# Designing a nanobody against an ArsR family regulator

The surface our binder covers is a patch of helix, strand and connecting loop, part polar and part hydrophobic, on an ArsR family transcriptional regulator from Oceanospirillales. The binder is a nanobody of 120 residues. All structures and effects described here are computed predictions that no experiment has verified.

Target sequence: MNFAEIVTQQQRLLILQMLEQDAAYSHNEGVLQSGLQYMGHAISRDALRASMDWLSDVALITVSEMPGVGKIAKITARGLDVARGLTTVTGVARPQPGA

Starting nanobody: QVQLVESGGGLVQPGGSLRLSCAASGFIFSLYIMSWVRQAPGEGFEWVSSILGRNMRFDGDSAKGRFTTSRDDAKNTLYLQMSNLQPEDTGVYYCATGDSIGDPEEYDSWGQGTQVTVSS

Folding the sequences together gives this model.
């Protein structure tokens, strides 16, 4: 697995973790992009959308669109298990224990 | 209607500590990203920190290593623990909410602010 794949799989995990933290289990793409940026992953909106599409294709999130807001991600029950390290999915990094 | 009320500001000596509180009402607090923003005299707004969800914190350069943002969803309260305060930390501290991390121009609800003055 090359470095770009490792970084992409970490970004996917971070998206799931941001969604898991939310009381409504959802965030818009602007929040997810800003969160990734401040966690050391400055990526384009297109790259973020590609990760959201990938996560949706494997049923870890659902994606909807709201006029004026853009894309909204909501984590699924399976996505929650991945974010919490209770299961693994090929293509998503494994959560690290502790700090 | 949304209300955000900051408290805990005051006069402190350099190296001192303060804890700011922001009491929130009129919305479901746990559903919102909460942020601290400050404004020094004659300056623009500077983002201090944001908290996403229970405890996922995002800190601006001024906050790293010295300030800790937290929230208590049961009490509808946002906190900023400040330590090792210096004169350049003097300003009005606002709690705010909006759909953004690190961009005060995107925040749509603001408190009145609480004054922090760091002086010998």
């Amino acid at each position: 697995m090359n470095f770009a794949e490792i970084v992409t799989q970490q970004q996917r995990l971070l998206i799931l973790q941001m969604l898991e933290q939310d009381a409504a289990y959802s965030h818009n793409e602007g929040v997810l992009q800003s969160g990734l940026q401040y966690m050391g992953h400055a990526i384009s909106r297109d790259a973020l959308r590609a990760s959201m599409d990938w996560l949706s294709d494997v049923a870890l999130i659902t994606v909807s669109e709201m006029p004026g807001v853009g894309k909204i991600a909501k984590i699924t029950a399976r996505g929650l298990d991945v974010a919490r390290g209770l299961t693994t999915v090929t293509g998503v990094a494994r959560p690290q224990p502790g700090a | 209607q949304v209300q955000l009320v900051e408290s805990g500001g005051g006069l402190v000596q350099p190296g001192g500590s303060l804890r700011l509180s922001c009491a929130a009402s009129g919305f479901i607090f746990s559903l919102y990203i909460m942020s601290w923003v400050r404004q020094a005299p004659g300056e623009g707004f500077e983002w201090v920190s944001s908290i996403l969800g229970r405890n996922m914190r995002f800190d601006g350069d001024s906050a790293k290593g010295r300030f800790t943002t937290s929230r208590d969803d049961a009490k509808n309260t946002l906190y900023l623990q400040m330590s090792n305060l210096q004169p350049e930390d003097t300003g009005v501290y606002y709690c705010a909410t909006g759909d953004s991390i690190g961009d005060p121009e995107e925040y749509d609800s603001w408190g009145q602010g609480t004054q922090v003055t760091v002086s010998s």

Numbering is sequential along each chain and follows no antibody scheme. Every substitution is in the binder and is made on the template, the best design so far.

At the start, the binder's CDR1 lies against target Ala23, Ala24 and Val31, while CDR2 gathers around target Gln21. Binder Trp47, Phe58 and Ile101 meet target Tyr38.

## 1. Asn55Pro/Gly102Val

Next to the template, Asn55Pro/Gly102Val is predicted to bind far worse. Asn55 in CDR2 hydrogen-bonds to target Gln21 through both backbone and side chain, while Gly102 in CDR3 only grazes target Tyr38. The variant has no reliable pose. Proline lacks both a backbone NH and a polar side chain, a plausible cause, although valine may contribute.

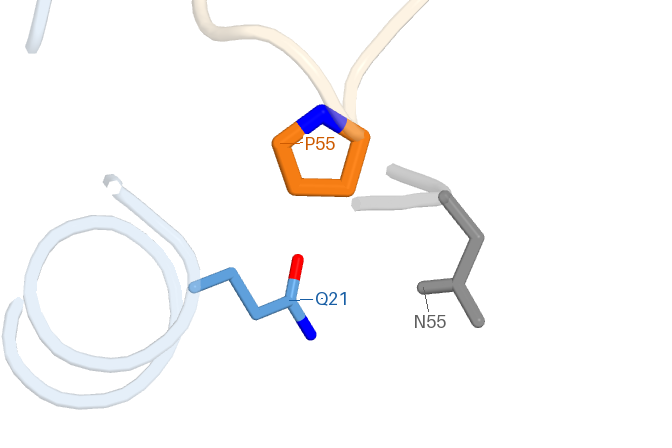
Asn55Pro beside target Gln21, with the old side chain gray, the new one orange and target residues blue. In every panel, a dashed line is a polar contact in that particular model; only those that persist from model to model count as bonds in the text.

## 2. Ser30Trp/Gly53Asp/Asn55Tyr

If you make Ser30Trp/Gly53Asp/Asn55Tyr, predicted binding drops sharply. Ser30 skims target Ala23, and Gly53 skims target Gln21 close to the Asn55 hydrogen bonds. All three replacements are larger, and no dependable complex emerges. Crowding is a reasonable guess.

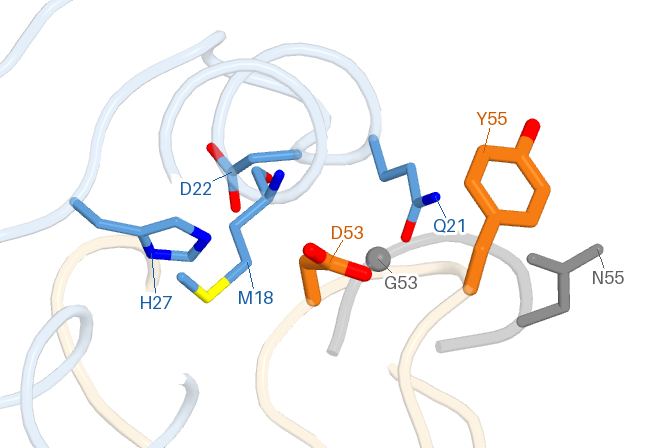
Gly53Asp and Asn55Tyr with target Met18, Gln21, Asp22 and His27.

## 3. Leu31Trp/Arg54Asn

Under Leu31Trp/Arg54Asn, modelled affinity falls steeply. Binder Leu31 rests on target Ala23 and Ala24, and Arg54 forms a salt bridge with target Glu20. Tryptophan may be too bulky, and asparagine cannot supply the charge. With the pose uncertain, either could be responsible.

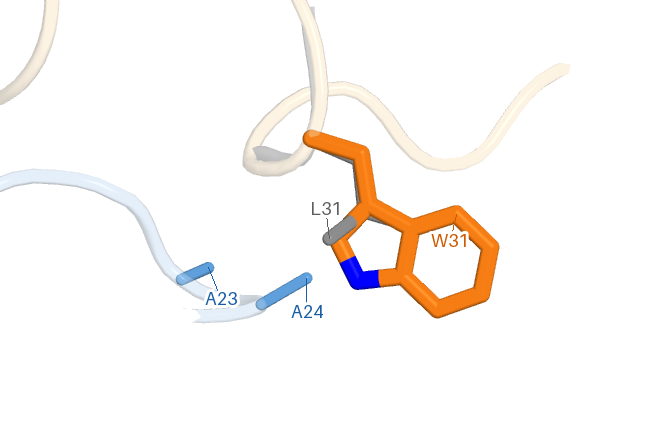
Leu31Trp, laid onto the template's pose, with target Ala23 and Ala24.

## 4. Leu52Phe/Phe58Ile

Judged against the template, Leu52Phe/Phe58Ile confers diminished predicted binding. Both sit in CDR2, Leu52 against target Met18, Gln21 and His27, and Phe58 against target Gly35, Tyr38 and Met39. The variant cannot be placed with confidence. Hydrophobicity is preserved at both positions, so shape probably matters.

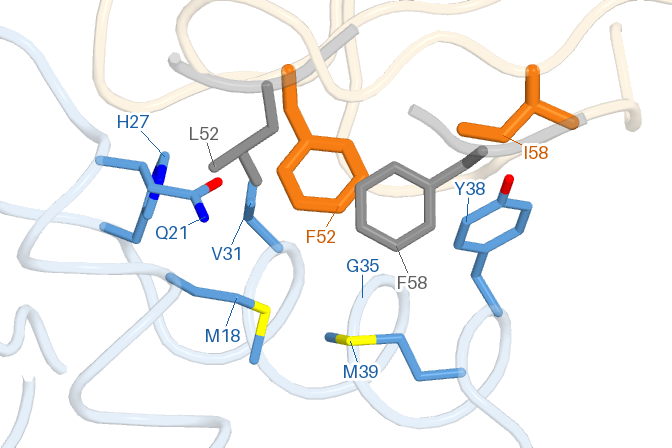
Leu52Phe and Phe58Ile among target Met18, Gln21, His27, Val31, Gly35, Tyr38 and Met39.

## 5. Gly102Glu/Asp108Ala

In the Gly102Glu/Asp108Ala variant, the modelled interaction is strengthened. Glu102 lies against target Tyr38, which glycine hardly reached; glutamate's methylene groups can pack on a ring despite its charged tip. Position 108, also in CDR3, has no lasting target contact before or after.

The pose shifts as well. Binder Leu31 leaves target Ala23 for target Ser26 and His27, and binder Ile28 reaches target Met66. The contact of binder Trp47 with target Tyr38 disappears, as does the Arg54 salt bridge. We cannot divide the credit, and both substitutions enter the template.

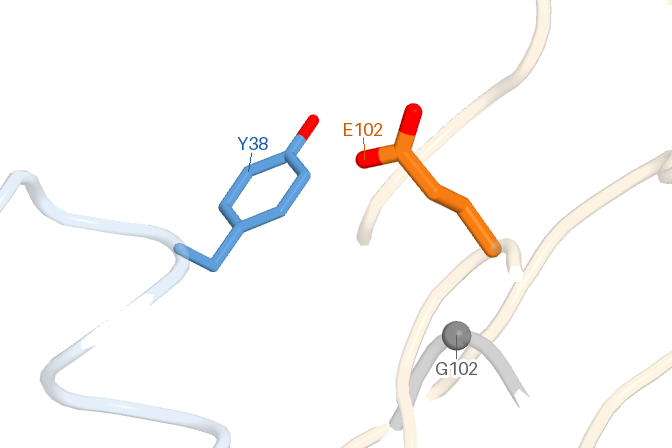
Gly102Glu beside target Tyr38.

## 6. Tyr32His/Asp99Thr

Compared with the new template, Tyr32His/Asp99Thr is expected to bind much more weakly. Tyr32 in CDR1 only brushes target Asn28, Val31 and Val69. Asp99 in CDR3 lies on target Gly30 and Val31, its backbone bonded to target Ser34. No reliable pose remains. Losing the carboxylate may matter, as may shrinking the ring.

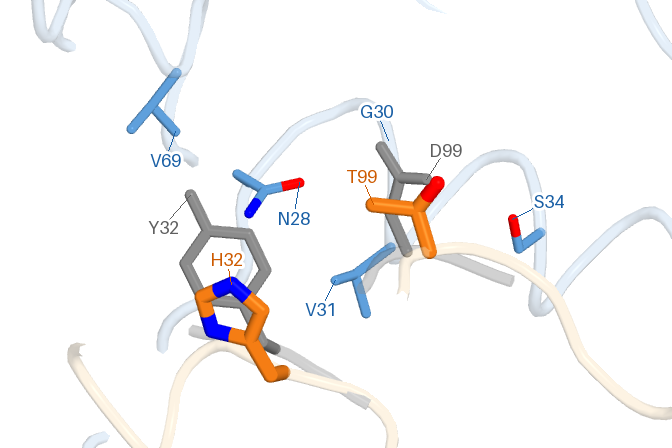
Asp99Thr and Tyr32His with target Asn28, Gly30, Val31, Ser34 and Val69.

## 7. Leu31Thr/Gly98Gln/Asp99Tyr

Make Leu31Thr/Gly98Gln/Asp99Tyr, and computed binding goes far down. Binder Leu31 now nestles against target Ser26, His27 and Ile72, a space threonine would probably underfill. Gly98 and Asp99 both gain bulk near target Val31. The model finds no convincing arrangement, leaving these explanations unresolved.

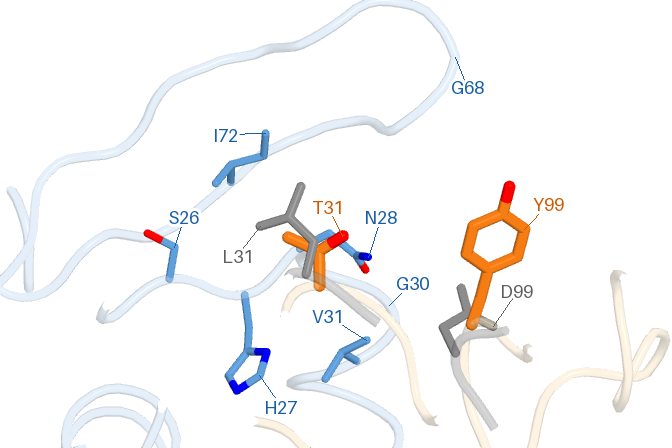
Leu31Thr and Asp99Tyr, laid onto the template's pose, with target Ser26, His27, Asn28, Gly30, Val31 and Ile72.

## 8. Arg54Trp/Phe58Asp

With Arg54Trp/Phe58Asp, predicted affinity moves sharply downward. Arg54 lies along target Gln21 and bonds to it through the backbone, while Phe58 rests on target Tyr38. The variant's placement is unreliable. Aspartate is a poor substitute for ring-on-ring packing, and tryptophan might disturb the CDR2 turn.

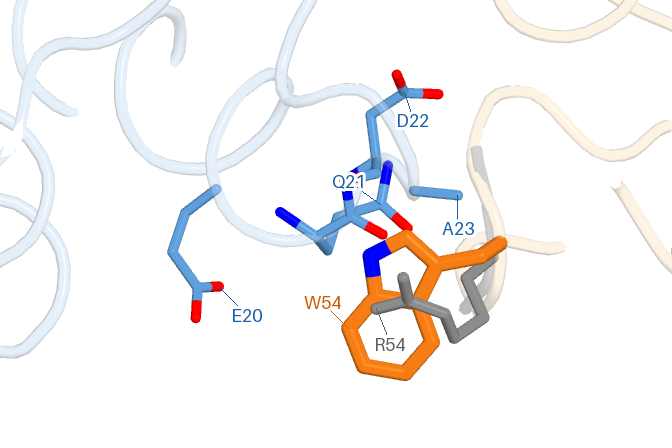
Arg54Trp, laid onto the template's pose, with target Glu20, Gln21, Asp22 and Ala23.

## 9. Tyr32Phe/Leu52Ser/Ser100Leu

Against the template, Tyr32Phe/Leu52Ser/Ser100Leu gives greatly diminished modelled binding. Leu52 fills the space between target Met18, His27 and Val31, which small, polar serine would likely leave open. Tyr32 loses its hydroxyl, and Ser100, in slight contact with target Ser34, grows. Without a trustworthy pose, Leu52Ser is only the leading suspect.

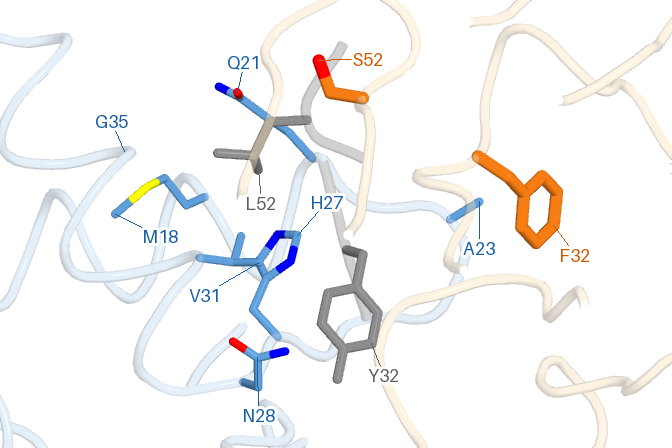
Leu52Ser and Tyr32Phe with target Met18, Gln21, His27, Asn28 and Val31.

## 10. Ser30Thr/Phe58Ile/Ile101Leu

In Ser30Thr/Phe58Ile/Ile101Leu, the predicted interaction grows stronger. Ser30 only skirted the target's loop and strand, whereas Thr30, with an extra methyl group, packs on target Ala24 and makes a backbone hydrogen bond to target His27. Ile58 and Leu101 keep contact with target Tyr38, and Leu101 adds target Ser34. Binder Met56 trades its packing on target Met18 and Gln21 for Tyr38.

All three substitutions are carried forward. Since Ile58 is tolerated here, suspicion in design 4 shifts toward Phe52, although the template has changed.

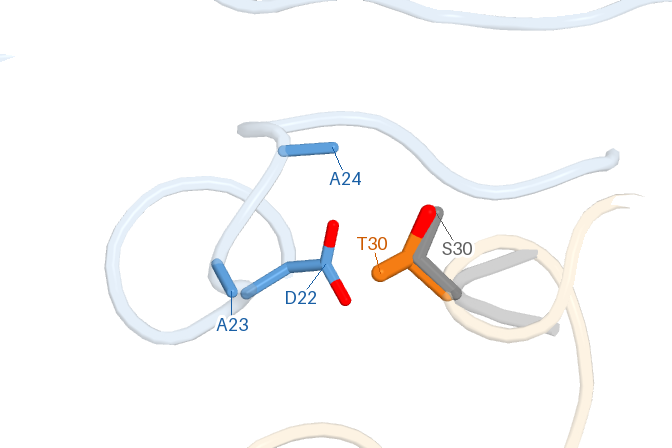
Ser30Thr beside target Asp22, Ala23 and Ala24.

## 11. Ile33Val/Leu52Pro

Next to this template, Ile33Val/Leu52Pro is predicted to bind far worse. Binder Ile33 and Leu52 both press on target Val31, and Leu52 also touches target His27 and bonds through its backbone to target Gln21. The variant has no dependable pose. Both replacements remove hydrophobic bulk, and proline may also distort the backbone.

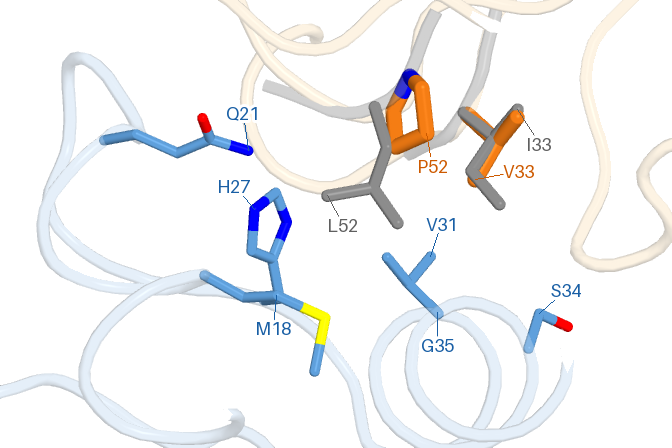
Leu52Pro and Ile33Val, laid onto the template's pose, with target Met18, Gln21, His27, Val31 and Ser34.

## 12. Ile58Phe/Leu101Ile

If you make Ile58Phe/Leu101Ile, computed binding goes up. Both residues keep their partners, target Tyr38 for position 58 and target Ser34 and Tyr38 for position 101. Binder Met56 returns to target Met18 and Gln21, and Glu102 again lies on target Tyr38. Perhaps the original pair covers that ring better, freeing Met56.

This becomes the template. It differs from design 5 only by Ser30Thr, so the threonine earns the predicted gain between those two.

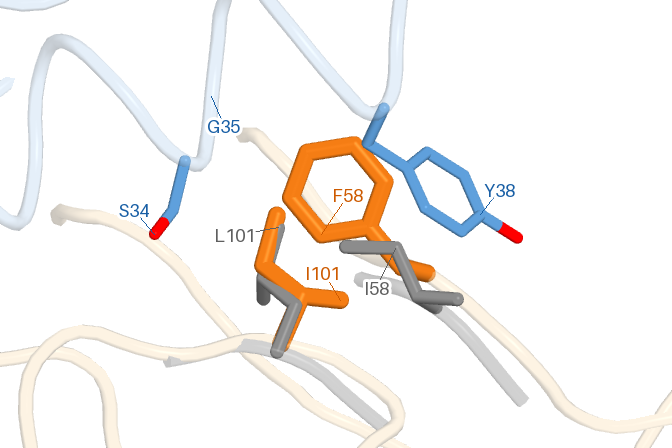
Leu101Ile and Ile58Phe with target Ser34, Gly35 and Tyr38.

## 13. Leu31Tyr/Leu52Ile

Under Leu31Tyr/Leu52Ile, expected affinity falls a long way. Both binder leucines touch target His27, with Leu31 also reaching target Ile72 and Leu52 reaching target Met18 and Val31. Tyrosine is larger and isoleucine branches closer to the backbone, so either might misfit. The pose is too uncertain to say which.

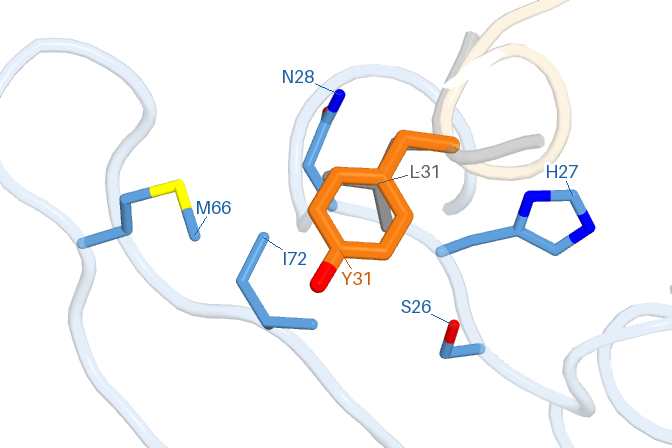
Leu31Tyr among target Ser26, His27, Asn28, Met66 and Ile72.

## 14. Tyr32Lys/Asp59Ser/Ser100Thr

Judged against the template, Tyr32Lys/Asp59Ser/Ser100Thr confers much weaker predicted binding. All three positions are peripheral: Tyr32 brushes target Asn28, Val31 and Val69, Asp59 brushes target Tyr38, and Ser100 brushes target Ser34. No reliable pose survives, and such light contacts do not explain the loss. These residues may support the binder's own loops.

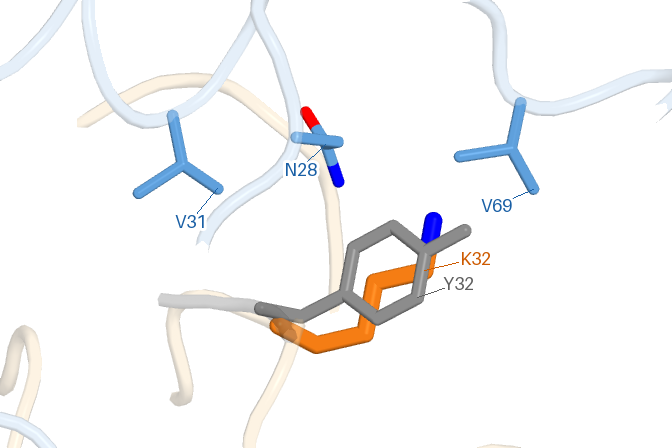
Tyr32Lys with target Asn28, Val31 and Val69.

## 15. Thr30Val/Leu31Gly

In the Thr30Val/Leu31Gly variant, the modelled interaction is greatly weakened. Val30 still touches target Ala24. Gly31 keeps a backbone bond to target His27 but loses the one to target Asn28, along with all of leucine's packing on target Ser26, His27 and Ile72.

Elsewhere, binder Ile28 leaves target Met66, Ile101 leaves target Ser34, and Leu52 loses its bond to target Gln21. The Arg54 salt bridge with target Glu20 returns without compensating. The missing leucine side chain is the likeliest cause.

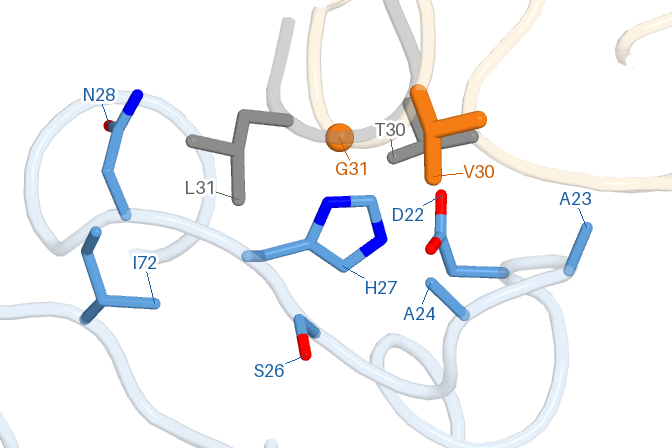
Leu31Gly and Thr30Val with target Ala24, Ser26, His27, Asn28 and Ile72.

## 16. Tyr32Val/Asp99Asn

Beside the template, Tyr32Val/Asp99Asn is expected to bind far less well. Asparagine keeps the size of Asp99 against target Gly30 and Val31 but removes its charge. Valine removes the Tyr32 ring near target Asn28 and Val69. The model cannot settle on a pose, and either loss could be the reason.

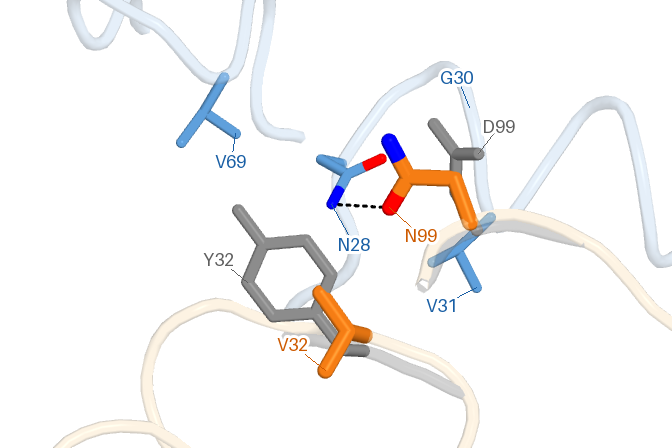
Asp99Asn and Tyr32Val with target Asn28, Gly30, Val31 and Val69.

## 17. Asp99Glu/Tyr107Phe

Make Asp99Glu/Tyr107Phe, and predicted binding goes up. Glu99 keeps aspartate's contacts with target Gly30, Val31 and Ser34 and, being one methylene longer, also packs on and hydrogen-bonds to target Asn28. Position 107 in CDR3 makes no steady target contact either way.

Binder Arg54 gains a bond to the backbone of target Gln21, while Leu31 loses its bond to target Asn28 and Ile101 leaves target Ser34. Glutamate's reach is the natural explanation, though it is not tested alone. Both substitutions join the template.

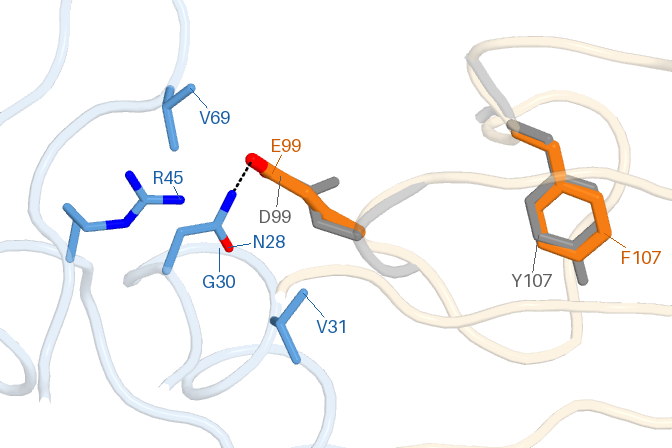
Asp99Glu and Tyr107Phe with target Asn28, Gly30, Val31, Arg45 and Val69.

## 18. Ile33Val/Phe58Leu

Under Ile33Val/Phe58Leu, computed affinity moves far downward. Val33 still meets target Val31, Leu58 still meets target Tyr38, and Ile101 regains target Ser34. However, binder Leu52, Arg54 and Asn55 each lose a backbone hydrogen bond to target Gln21. The smaller side chains may let CDR2 settle out of register.

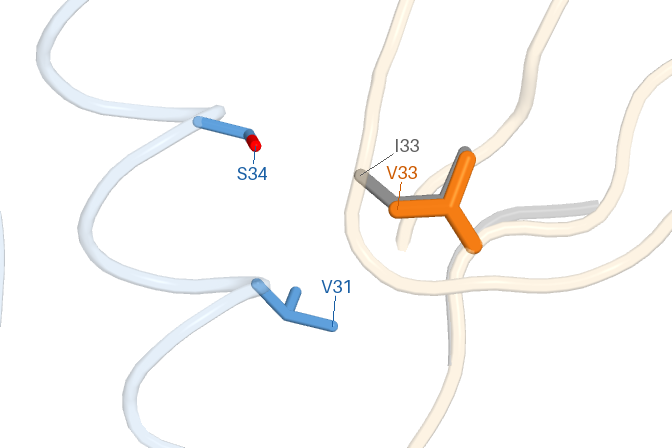
Ile33Val beside target Val31 and Ser34.

## What this target asks of a binder

The best design overall is design 17, which carries Ser30Thr/Asp99Glu/Gly102Glu/Tyr107Phe/Asp108Ala. It is predicted to bind far better than the starting nanobody, with a confidently modelled interface.

Final nanobody: QVQLVESGGGLVQPGGSLRLSCAASGFIFTLYIMSWVRQAPGEGFEWVSSILGRNMRFDGDSAKGRFTTSRDDAKNTLYLQMSNLQPEDTGVYYCATGESIEDPEEFASWGQGTQVTVSS

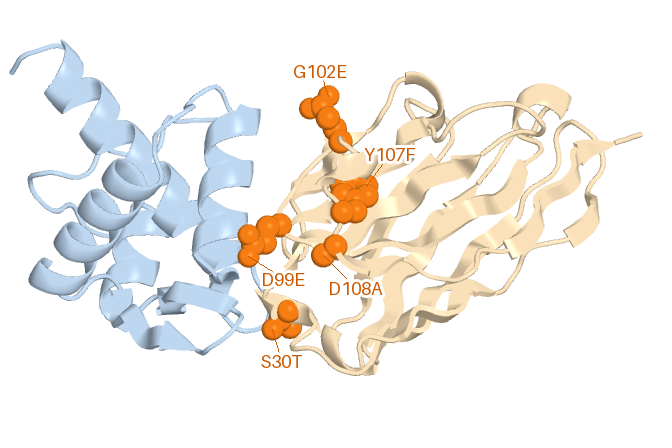
The whole final complex, with the target pale blue, the binder pale orange and the side chains that differ from the start as orange spheres.

In CDR1, the predictions favor threonine at 30 against target Ala24, leucine at 31 against target Ser26, His27 and Ile72, and isoleucine at 33 against target Val31. Binder Ile28 extends this hydrophobic contact to target Met66.

In CDR2, they favor a backbone shaped to hydrogen-bond with target Gln21 through binder Leu52, Arg54, Asn55 and Met56, with leucine at 52 filling the space between target Met18, His27 and Val31. The salt bridge to target Glu20 appears dispensable.

Around target Tyr38, they favor the binder's aromatic Phe58, branched Ile101 and long Glu102. At 99, they favor an acidic side chain long enough to reach target Asn28.

The changes to avoid are proline in CDR2, replacement of Leu31, Tyr32 or Leu52, shortening of Ile33, and loss of the charge at 99. Each appears only in designs with weaker predicted binding, but always alongside other substitutions, so each individual warning remains an inference.